The target was a DUF1254 domain-containing protein from Bacillota, possibly a single domain of a longer chain. The site combined a patch of β-strands, bearing aromatic and aliphatic side chains, with neighbouring loops and a short helical stretch.

Target sequence: MITYANITPEFKDVVTPNVDTVYCAAFLELSQKPVVLSVPDTDDRYYEVQMMDAYTNTFASVGRRTTGTKAGQFAIVGPDWKGVLPSGLKAIKSPTNTAWLVGRVLSKGSHDEEEARRILRQITLTALGHEPAYRKTG

Starting design, an 89-residue helical minibinder: NNYSISAYTLIKLMEKYDSEEEARKALEEWKKEPEKMEKHRQIYEMIKGSEMEKFFLNKLKEEVEKLKDKYPDAEKAYENFLKFFKSLQ

Folding the sequences together gives this model.
């Protein structure tokens, strides 16, 4: 049984020896509520948030090669959720209630790593219903 | 030996297919894609020691409890995954 009161979905920054990319990861459980992915304007910097189902099949990608580098919000929705999303919030449907997210942001060498990490920290996950600020900007 | 790294995927395939034989056949097809196995190692290494670990393992155990009456090997797959997961880092 999963307890939602003390656990929220969050990306965890993962430092790797790969000098050209900084990473984060998240494990999502989507049976009760959608999770809203928020991404900043990355100023044309390459990034990707790869979304995988329980079987490691990629079902979506948010990033420079897909959705672009402008700021945006995306609701990640499980197959069993029956609610209604706020108007204008883009939906990404996961085939399974388990989803794995791996985020990566280009770092152009060690001198650029702090800026890449600053961008990475602006890639956030919030449970639906805790995002009143995004509605005020729409 | 990649059996333990693939044990999580076997559990998830048992949830998808109507028989253990079908799940194991699908697992063998999954194993033919070595990029997926490497991605799983990367993901588990990221989860190990993070705030996500307890949540992830508790959810997996819950799912195995639902499977064990139909799929006797589900508990063994869970135990093999735990051994692998504890060995990370």
């Amino acid at each position: 049984m999963i307890t939602y009161a003390n656990i929220t979905p969050e990306f965890k920054d993962v430092v790797t020896p790969n000098v050209d990319t900084v990473y984060c990861a998240a494990f999502l459980e989507l049976s009760q509520k959608p999770v809203v992915l928020s991404v900043p304007d990355t100023d044309d910097r390459y990034y990707e948030v790869q979304m995988m189902d329980a079987y490691t099949n990629t079902f979506a990608s948010v990033g420079r090669r897909t959705t672009g580098t402008k700021a945006g919000q995306f609701a990640i929705v499980g197959p069993d959720w029956k609610g209604v999303l706020p108007s204008g919030l883009k939906a990404i449907k996961s085939p399974t209630n388990t989803a794995w997210l791996v985020g990566r942001v280009l770092s152009k060498g060690s001198h650029d790593e702090e800026e890449a990490r600053r961008i990475l920290r602006q890639i956030t996950l919030t449970a639906l219903g805790h995002e009143p600020a995004y509605r005020k900007t729409g | 030996n990649n059996y333990s790294i693939s044990a999580y995927t076997l559990i998830k395939l048992m949830e998808k297919y109507d028989s253990e034989e079908e799940a194991r056949k699908a697992l063998e097809e999954w194993k033919k894609e070595p990029e997926k196995m490497e991605k799983h190692r990367q993901i588990y290494e990221m989860i190990k020691g993070s705030e996500m670990e307890k949540f992830f393992l508790n959810k997996l155990k819950e799912e195995v409890e639902k499977l064990k009456d139909k799929y006797p090997d589900a508990e063994k797959a869970y135990e093999n995954f735990l051994k692998f997961f504890k060995s990370l880092q």

All structures and effects on binding were inferred from computed predictions, and none was measured. Each variant was built from, and compared with, the best design so far, here called the incumbent.

## Variant 1: positions 43 and 52

Much weaker binding was computed for valine in place of Ile43 and phenylalanine in place of Met52. The binder's Ile43 had rested on target Trp100 and Val102, and its Met52 on target Lys12 and Ala26. No reliable pose emerged. Valine may have underfilled one space, or the rigid ring crowded the other.

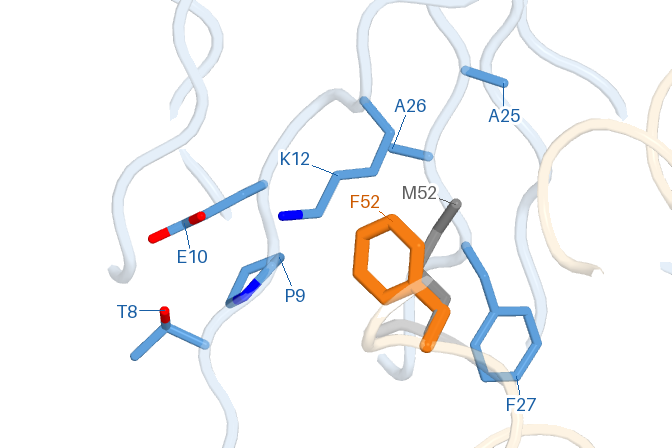
Phenylalanine in place of binder Met52, overlaid on the earlier pose near target Lys12, Ala26 and Phe27, with the old side chain gray, the new orange and target residues blue. These views use one predicted model apiece and draw its polar contacts as dashes; a bond that most other predictions lack is treated as absent in the text.

## Variant 2: positions 13 and 39

With threonine in place of Leu13 and glutamate in place of Lys39, the binder was predicted to bind far more weakly, and could not be placed confidently. Leu13 had touched target Tyr55, while Lys39 had hydrogen-bonded to target Gln50 and lain against target Met52 and Thr56. Reversing the charge near target Arg104 looked favorable, but any benefit was apparently outweighed, perhaps by lost packing.

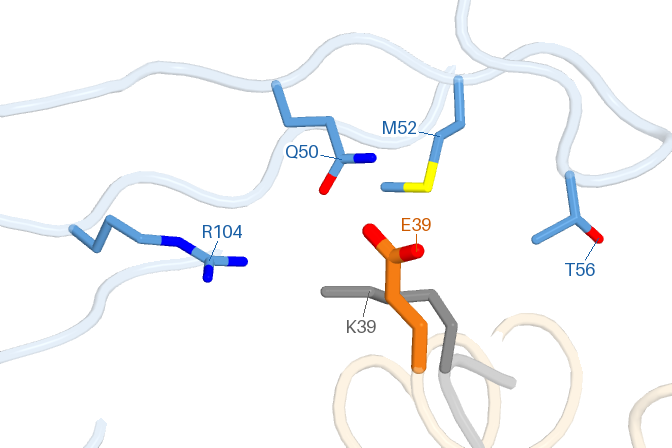
Glutamate in place of Lys39, overlaid on the earlier pose near target Gln50, Met52, Thr56 and Arg104.

## Variant 3: positions 12 and 36

Histidine in place of Lys12 and tyrosine in place of Lys36 greatly worsened predicted affinity, leaving the pose uncertain. The binder's Lys12 had lain along target Ala54 and Tyr55; Lys36 had touched target Thr56 and hydrogen-bonded to Asn57. Rings may have followed this loop less well than flexible lysines.

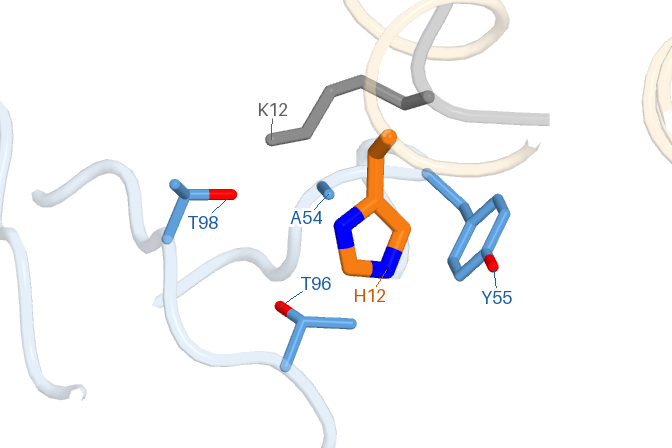
Histidine in place of binder Lys12, near target Ala54, Tyr55 and Thr98.

## Variant 4: positions 51, 52 and 62

With tyrosine in place of both Glu51 and Glu62, and phenylalanine in place of Met52, the modelled complex seemed much more loosely bound. Glu51 had sat near the like charge of target Glu10, and Glu62 had only grazed target Met1. No dependable pose remained, but the recurrence of Phe52 suggested that a ring fitted poorly beside target Ala26.

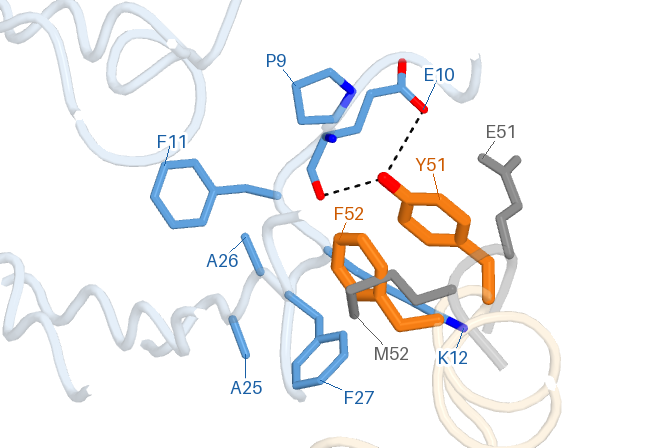
Phenylalanine in place of binder Met52 and tyrosine in place of Glu51, near target Glu10, Lys12 and Phe27.

## Variant 5: positions 12 and 62

Given tryptophan in place of Lys12 and tyrosine in place of Glu62, the binder was expected to bind far worse. Its position became uncertain. Because Glu62 had been peripheral, the likelier cause was a bulky indole replacing the slender lysine against target Ala54 and Tyr55.

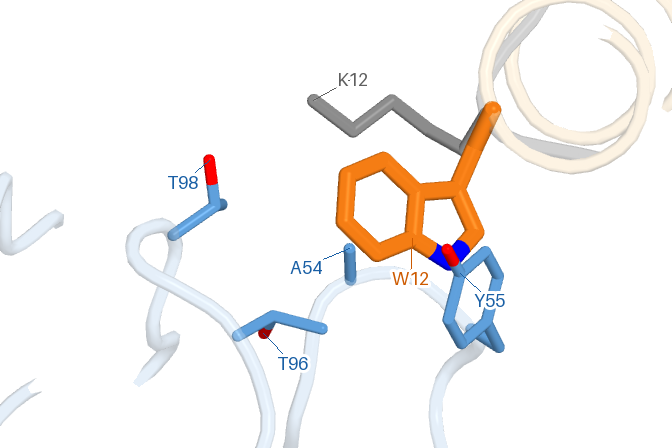
Tryptophan in place of binder Lys12, overlaid on the earlier pose near target Ala54, Tyr55 and Thr98.

## Variant 6: positions 12 and 62

Modelling suggested that, with glutamate in place of Lys12 and aspartate in place of Glu62, the binder lost much of its affinity. No trustworthy pose was found. The change at 62 was conservative, so suspicion again fell on 12, where bulk alone could not explain the losses; lysine's reach or charge may have mattered.

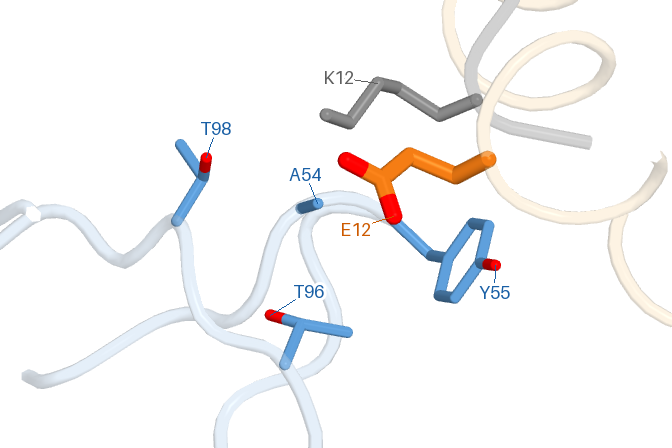
Glutamate in place of binder Lys12, near target Ala54, Tyr55 and Thr98.

## Variant 7: positions 30, 36 and 55

Far weaker binding was computed for leucine in place of Trp30, valine in place of Lys36 and tryptophan in place of Phe55. Trp30 had hydrogen-bonded to target Thr56 and the backbone of Tyr55, and Lys36 to target Asn57; neither replacement side chain could do so. Phe55 had fitted against target Ile7, Phe27 and Glu29. Without a credible pose, lost bonds could not be distinguished from crowding.

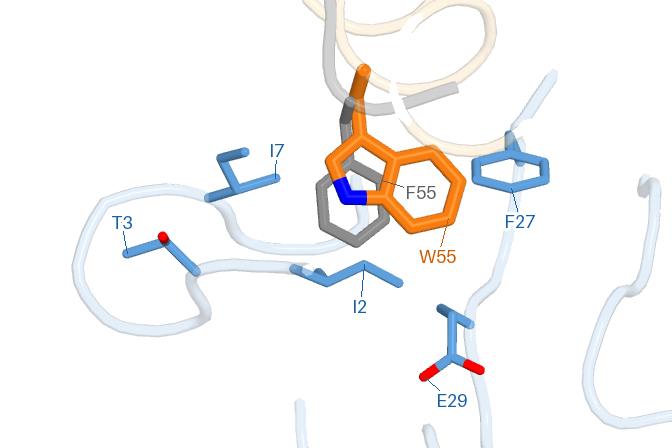
Tryptophan in place of Phe55, overlaid on the earlier pose near target Ile7, Phe27 and Glu29.

## Variant 8: positions 59, 62 and 63

With valine in place of Lys59, tyrosine in place of Glu62 and threonine in place of Glu63, the binder was predicted to bind more strongly. Val59 added target Ile2 and Phe27 to the existing Glu29 contact, and Tyr62 covered target Met1 and Ile2; position 63 still had no lasting partner. Binder Tyr8 left target Trp100 for Phe27, Ala54 and a hydrogen bond to Thr98, while the binder's Lys12 and Lys16 eased off target Tyr55. Broader nonpolar contact plausibly helped, and this variant became the incumbent.

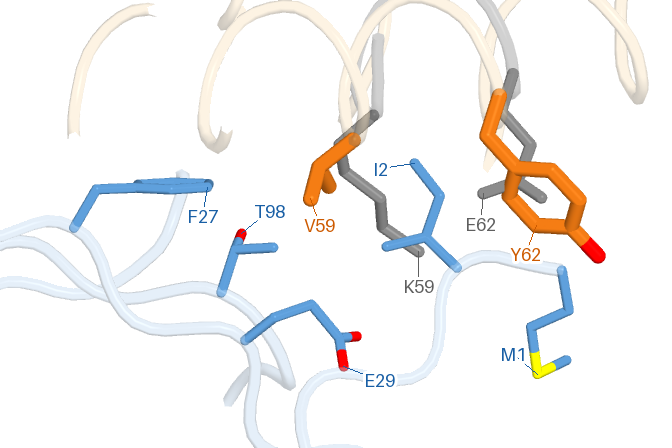
Valine in place of Lys59 and tyrosine in place of Glu62, near target Met1, Ile2, Phe27 and Glu29.

## Variant 9: positions 12 and 16

Tyrosine in place of Lys12 and arginine in place of Lys16 sharply worsened predicted affinity, and no convincing pose formed. The binder's Lys12 had been touching target Ala54 and Thr98, whereas Lys16 only brushed target Tyr55. Position 12 again seemed the more sensitive, although it was never changed alone.

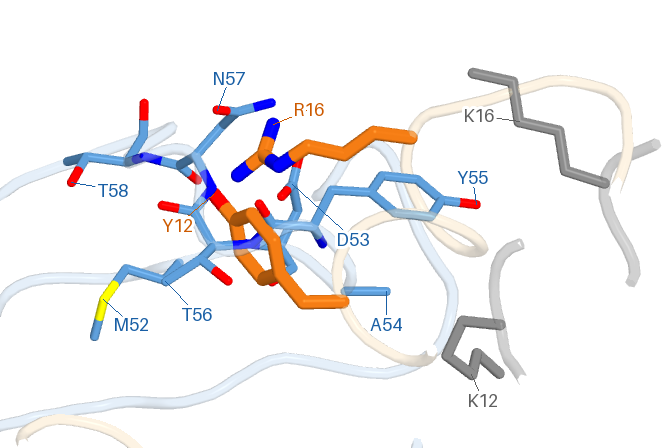
Tyrosine in place of binder Lys12 and arginine in place of Lys16, overlaid on the earlier pose near target Ala54, Tyr55 and Thr56.

## Variant 10: positions 55 and 62

With glutamate in place of both Phe55 and Tyr62, the modelled complex seemed far looser, and its arrangement was unresolved. Phe55 had nestled against target Tyr4, Phe27 and Glu29, and Tyr62 against target Met1 and Ile2. Both rings were lost, and an acid at 55 probably also clashed with the charge of Glu29.

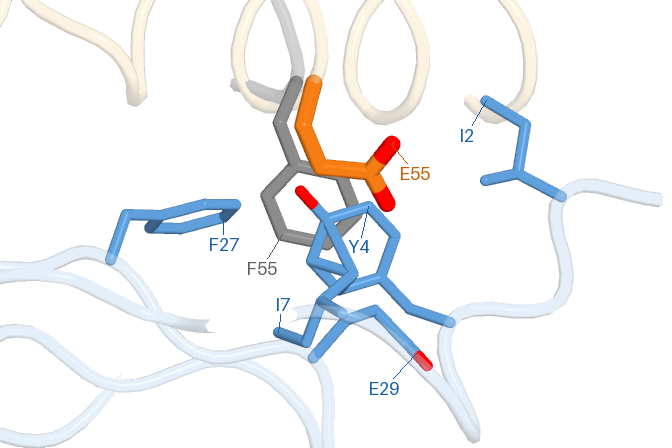
Glutamate in place of Phe55, overlaid on the earlier pose near target Tyr4, Phe27 and Glu29.

## Variant 11: positions 49, 55 and 58

Given phenylalanine in place of Gly49, valine in place of Phe55 and alanine in place of Asn58, the binder was expected to bind much worse. No firm pose resulted. Gly49 had skimmed target Lys12, and Asn58 had lacked a regular partner. Valine was perhaps too small to cover target Tyr4 and Phe27, though losing glycine could also have strained the binder's loop.

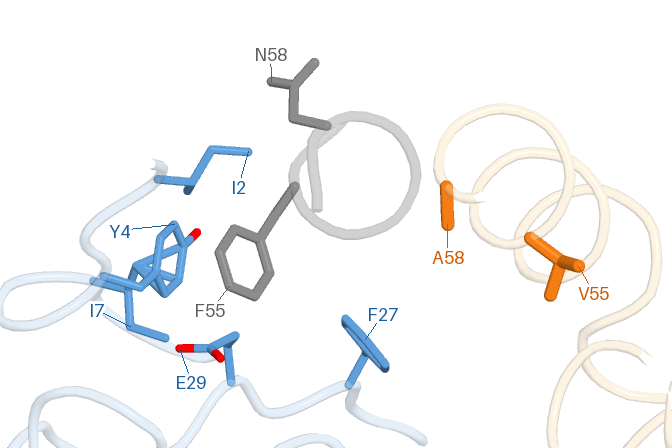
Valine in place of Phe55 and alanine in place of Asn58, overlaid on the earlier pose near target Tyr4, Phe27 and Glu29.

## Variant 12: positions 52 and 62

Modelling suggested that, with glutamine in place of Met52 and glutamate in place of Tyr62, the binder gained affinity. Gln52 kept methionine's contact with target Ala26 and added a hydrogen bond to the backbone of Phe27. An amide on an unbranched chain suits such an exposed strand backbone, and probably offset the loss of contact between position 62 and target Met1 and Ile2, and between binder His40 and target Thr56. This became the incumbent, and its tolerance of Glu62 implicated Glu55 in variant 10.

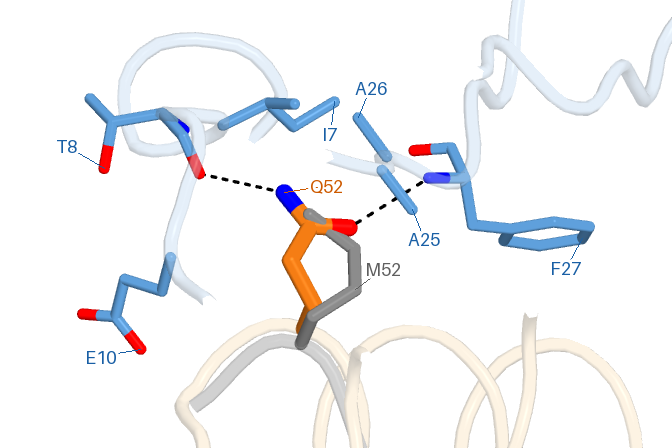
Glutamine in place of binder Met52, near target Ala25, Ala26 and Phe27.

## Variant 13: positions 36, 43 and 48

Much weaker binding was computed for tyrosine in place of Lys36, leucine in place of Ile43 and arginine in place of Lys48. The pose shifted. Tyr36 lost target Thr56 and Asn57, Leu43 kept target Trp100 but traded Val102 for Met52, and Arg48 lost a faint contact with target Lys12. Binder Trp30 also gave up both hydrogen bonds, suggesting a loosened hold on the target's Tyr55–Asn57 loop.

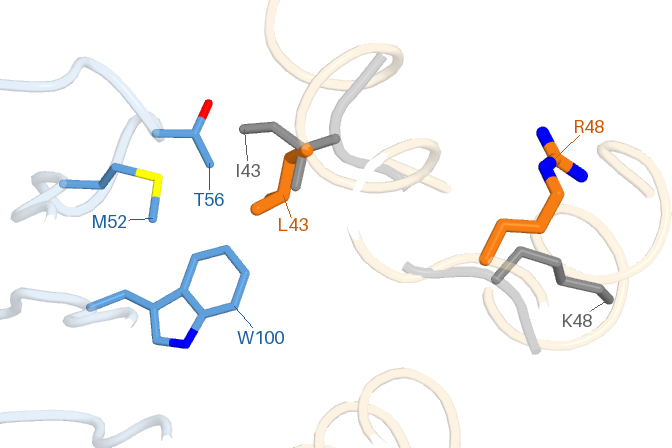
Leucine in place of Ile43 and arginine in place of Lys48, with the old binder overlaid on the new pose near target Met52, Thr56 and Trp100.

## Variant 14: positions 16, 55 and 56

With proline in place of Lys16, glutamate in place of Phe55 and tyrosine in place of Phe56, the binder was predicted to bind far more weakly, in no well-defined pose. Proline may have disturbed the first helix, Glu55 again removed a ring from target Phe27, and Tyr56 brought a hydroxyl to the contact with target Phe27 and Trp100. Any of these could have contributed.

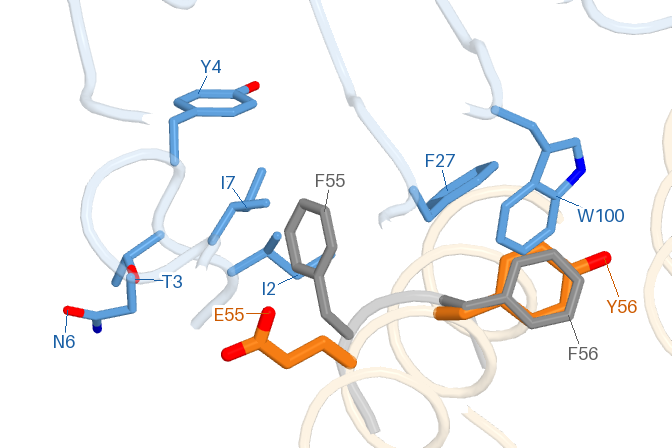
Glutamate in place of Phe55 and tyrosine in place of Phe56, overlaid on the earlier pose near target Tyr4, Phe27 and Trp100.

## Variant 15: positions 9 and 63

Isoleucine in place of Thr9 and glutamate in place of Thr63 roughly maintained predicted affinity. Ile9 grazed target Thr56 as well as Ala54, and Glu63 just reached target Thr98. The binder's Lys12 and His40 regained target Tyr55 and Thr56, respectively, while its Tyr8 lost target Phe27, Ala54 and Thr98. These exchanges apparently balanced, and the incumbent stayed.

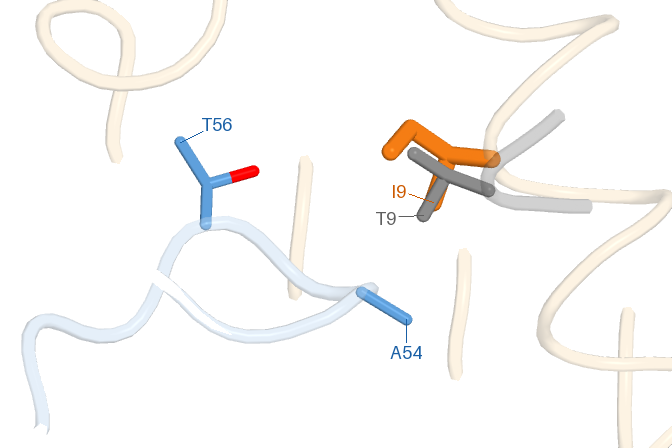
Isoleucine in place of Thr9, near target Ala54 and Thr56.

## Variant 16: positions 13, 36 and 59

With alanine in place of Leu13, phenylalanine in place of Lys36 and threonine in place of Val59, the modelled complex seemed much more loosely bound. Ala13 scarcely reached target Tyr55, Phe36 only brushed target Thr56 and lost the Asn57 bond, and Thr59 let go of target Phe27 and Glu29. Binder Tyr8 returned to target Trp100 and His40 to Thr56, but this apparently could not repay three weakened contacts.

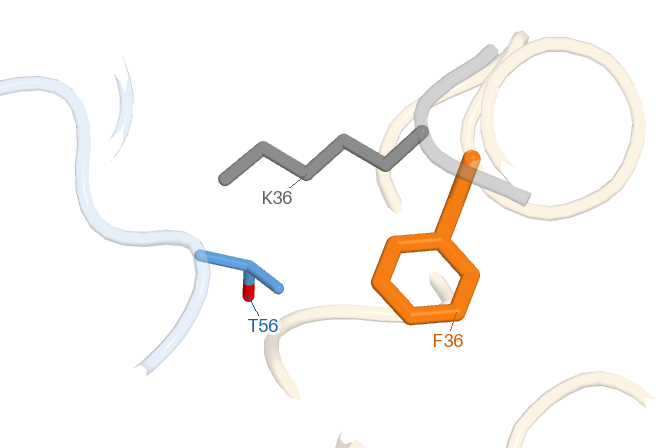
Phenylalanine in place of Lys36, with the old binder overlaid on the new pose near target Thr56.

## Variant 17: positions 9, 44 and 59

Given isoleucine in place of Thr9, phenylalanine in place of Tyr44 and lysine in place of Val59, the binder was expected to bind better. Ile9 again lightly touched target Ala54 and Thr56, Phe44 stayed on target Trp100, and Lys59 kept target Phe27 and Glu29, offering the latter an opposite charge. Binder His40 gained target Thr56 and Trp100, and Ile43 gained target Met52, although Tyr8 lost its contacts. Closer packing around Trp100 may have helped, but no change was isolated. This variant became the incumbent.

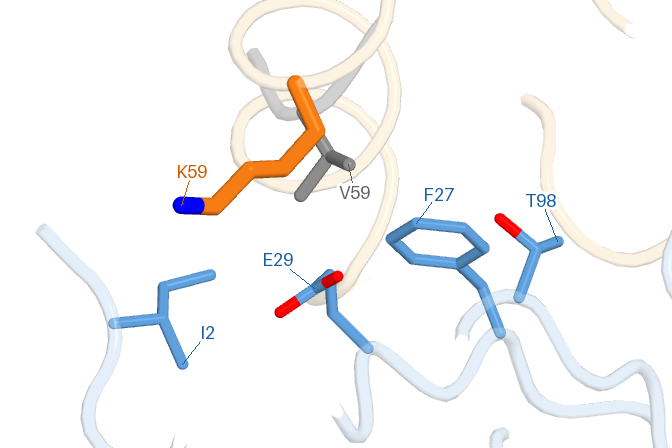
Lysine in place of Val59, near target Ile2, Phe27 and Glu29.

## What the predictions favored

Variant 17 was the best overall, with a confidently modelled interface and far stronger predicted binding than the start. It carried Ile9, Phe44, Gln52 and Thr63, positions 59 and 62 having reverted.

Final design: NNYSISAYILIKLMEKYDSEEEARKALEEWKKEPEKMEKHRQIFEMIKGSEQEKFFLNKLKETVEKLKDKYPDAEKAYENFLKFFKSLQ

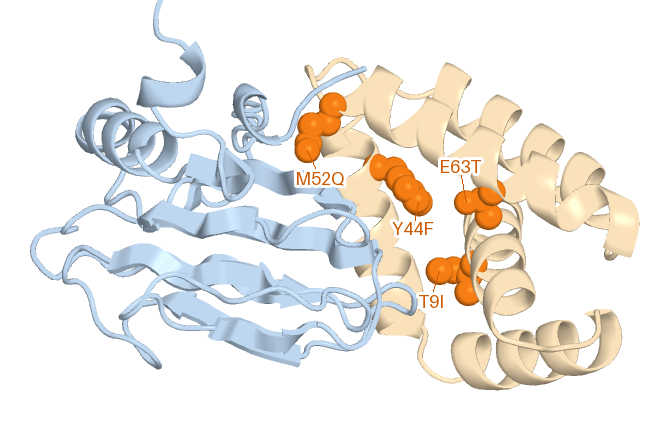
The whole final complex, with the target pale blue, the binder pale orange and side chains differing from the start as orange spheres.

The predictions favored a nonpolar center on the target's strands. Binder Ile43, Phe44, Ile47 and Phe56 surrounded target Trp100, Met46 lay across target Val14 and Tyr23 to Ala25, and Phe55 and Phe56 covered target Phe27. Beside these, binder position 52 suited a slender amide bonding to the backbone of Phe27, and 59 accepted lysine or valine against target Phe27 and Glu29. The target's Tyr55–Asn57 loop was held by hydrogen bonds from binder Trp30 and Lys36 and by packing from Leu13, Lys39 and His40, while binder Lys12 bonded to target Thr98. Positions 9, 62 and 63 were more forgiving.

Although changes always came in combination, the predictions consistently disfavored variants that replaced the binder's Lys12, Lys36, Ile43 or Phe55, shortened its Leu13, or put phenylalanine at its position 52.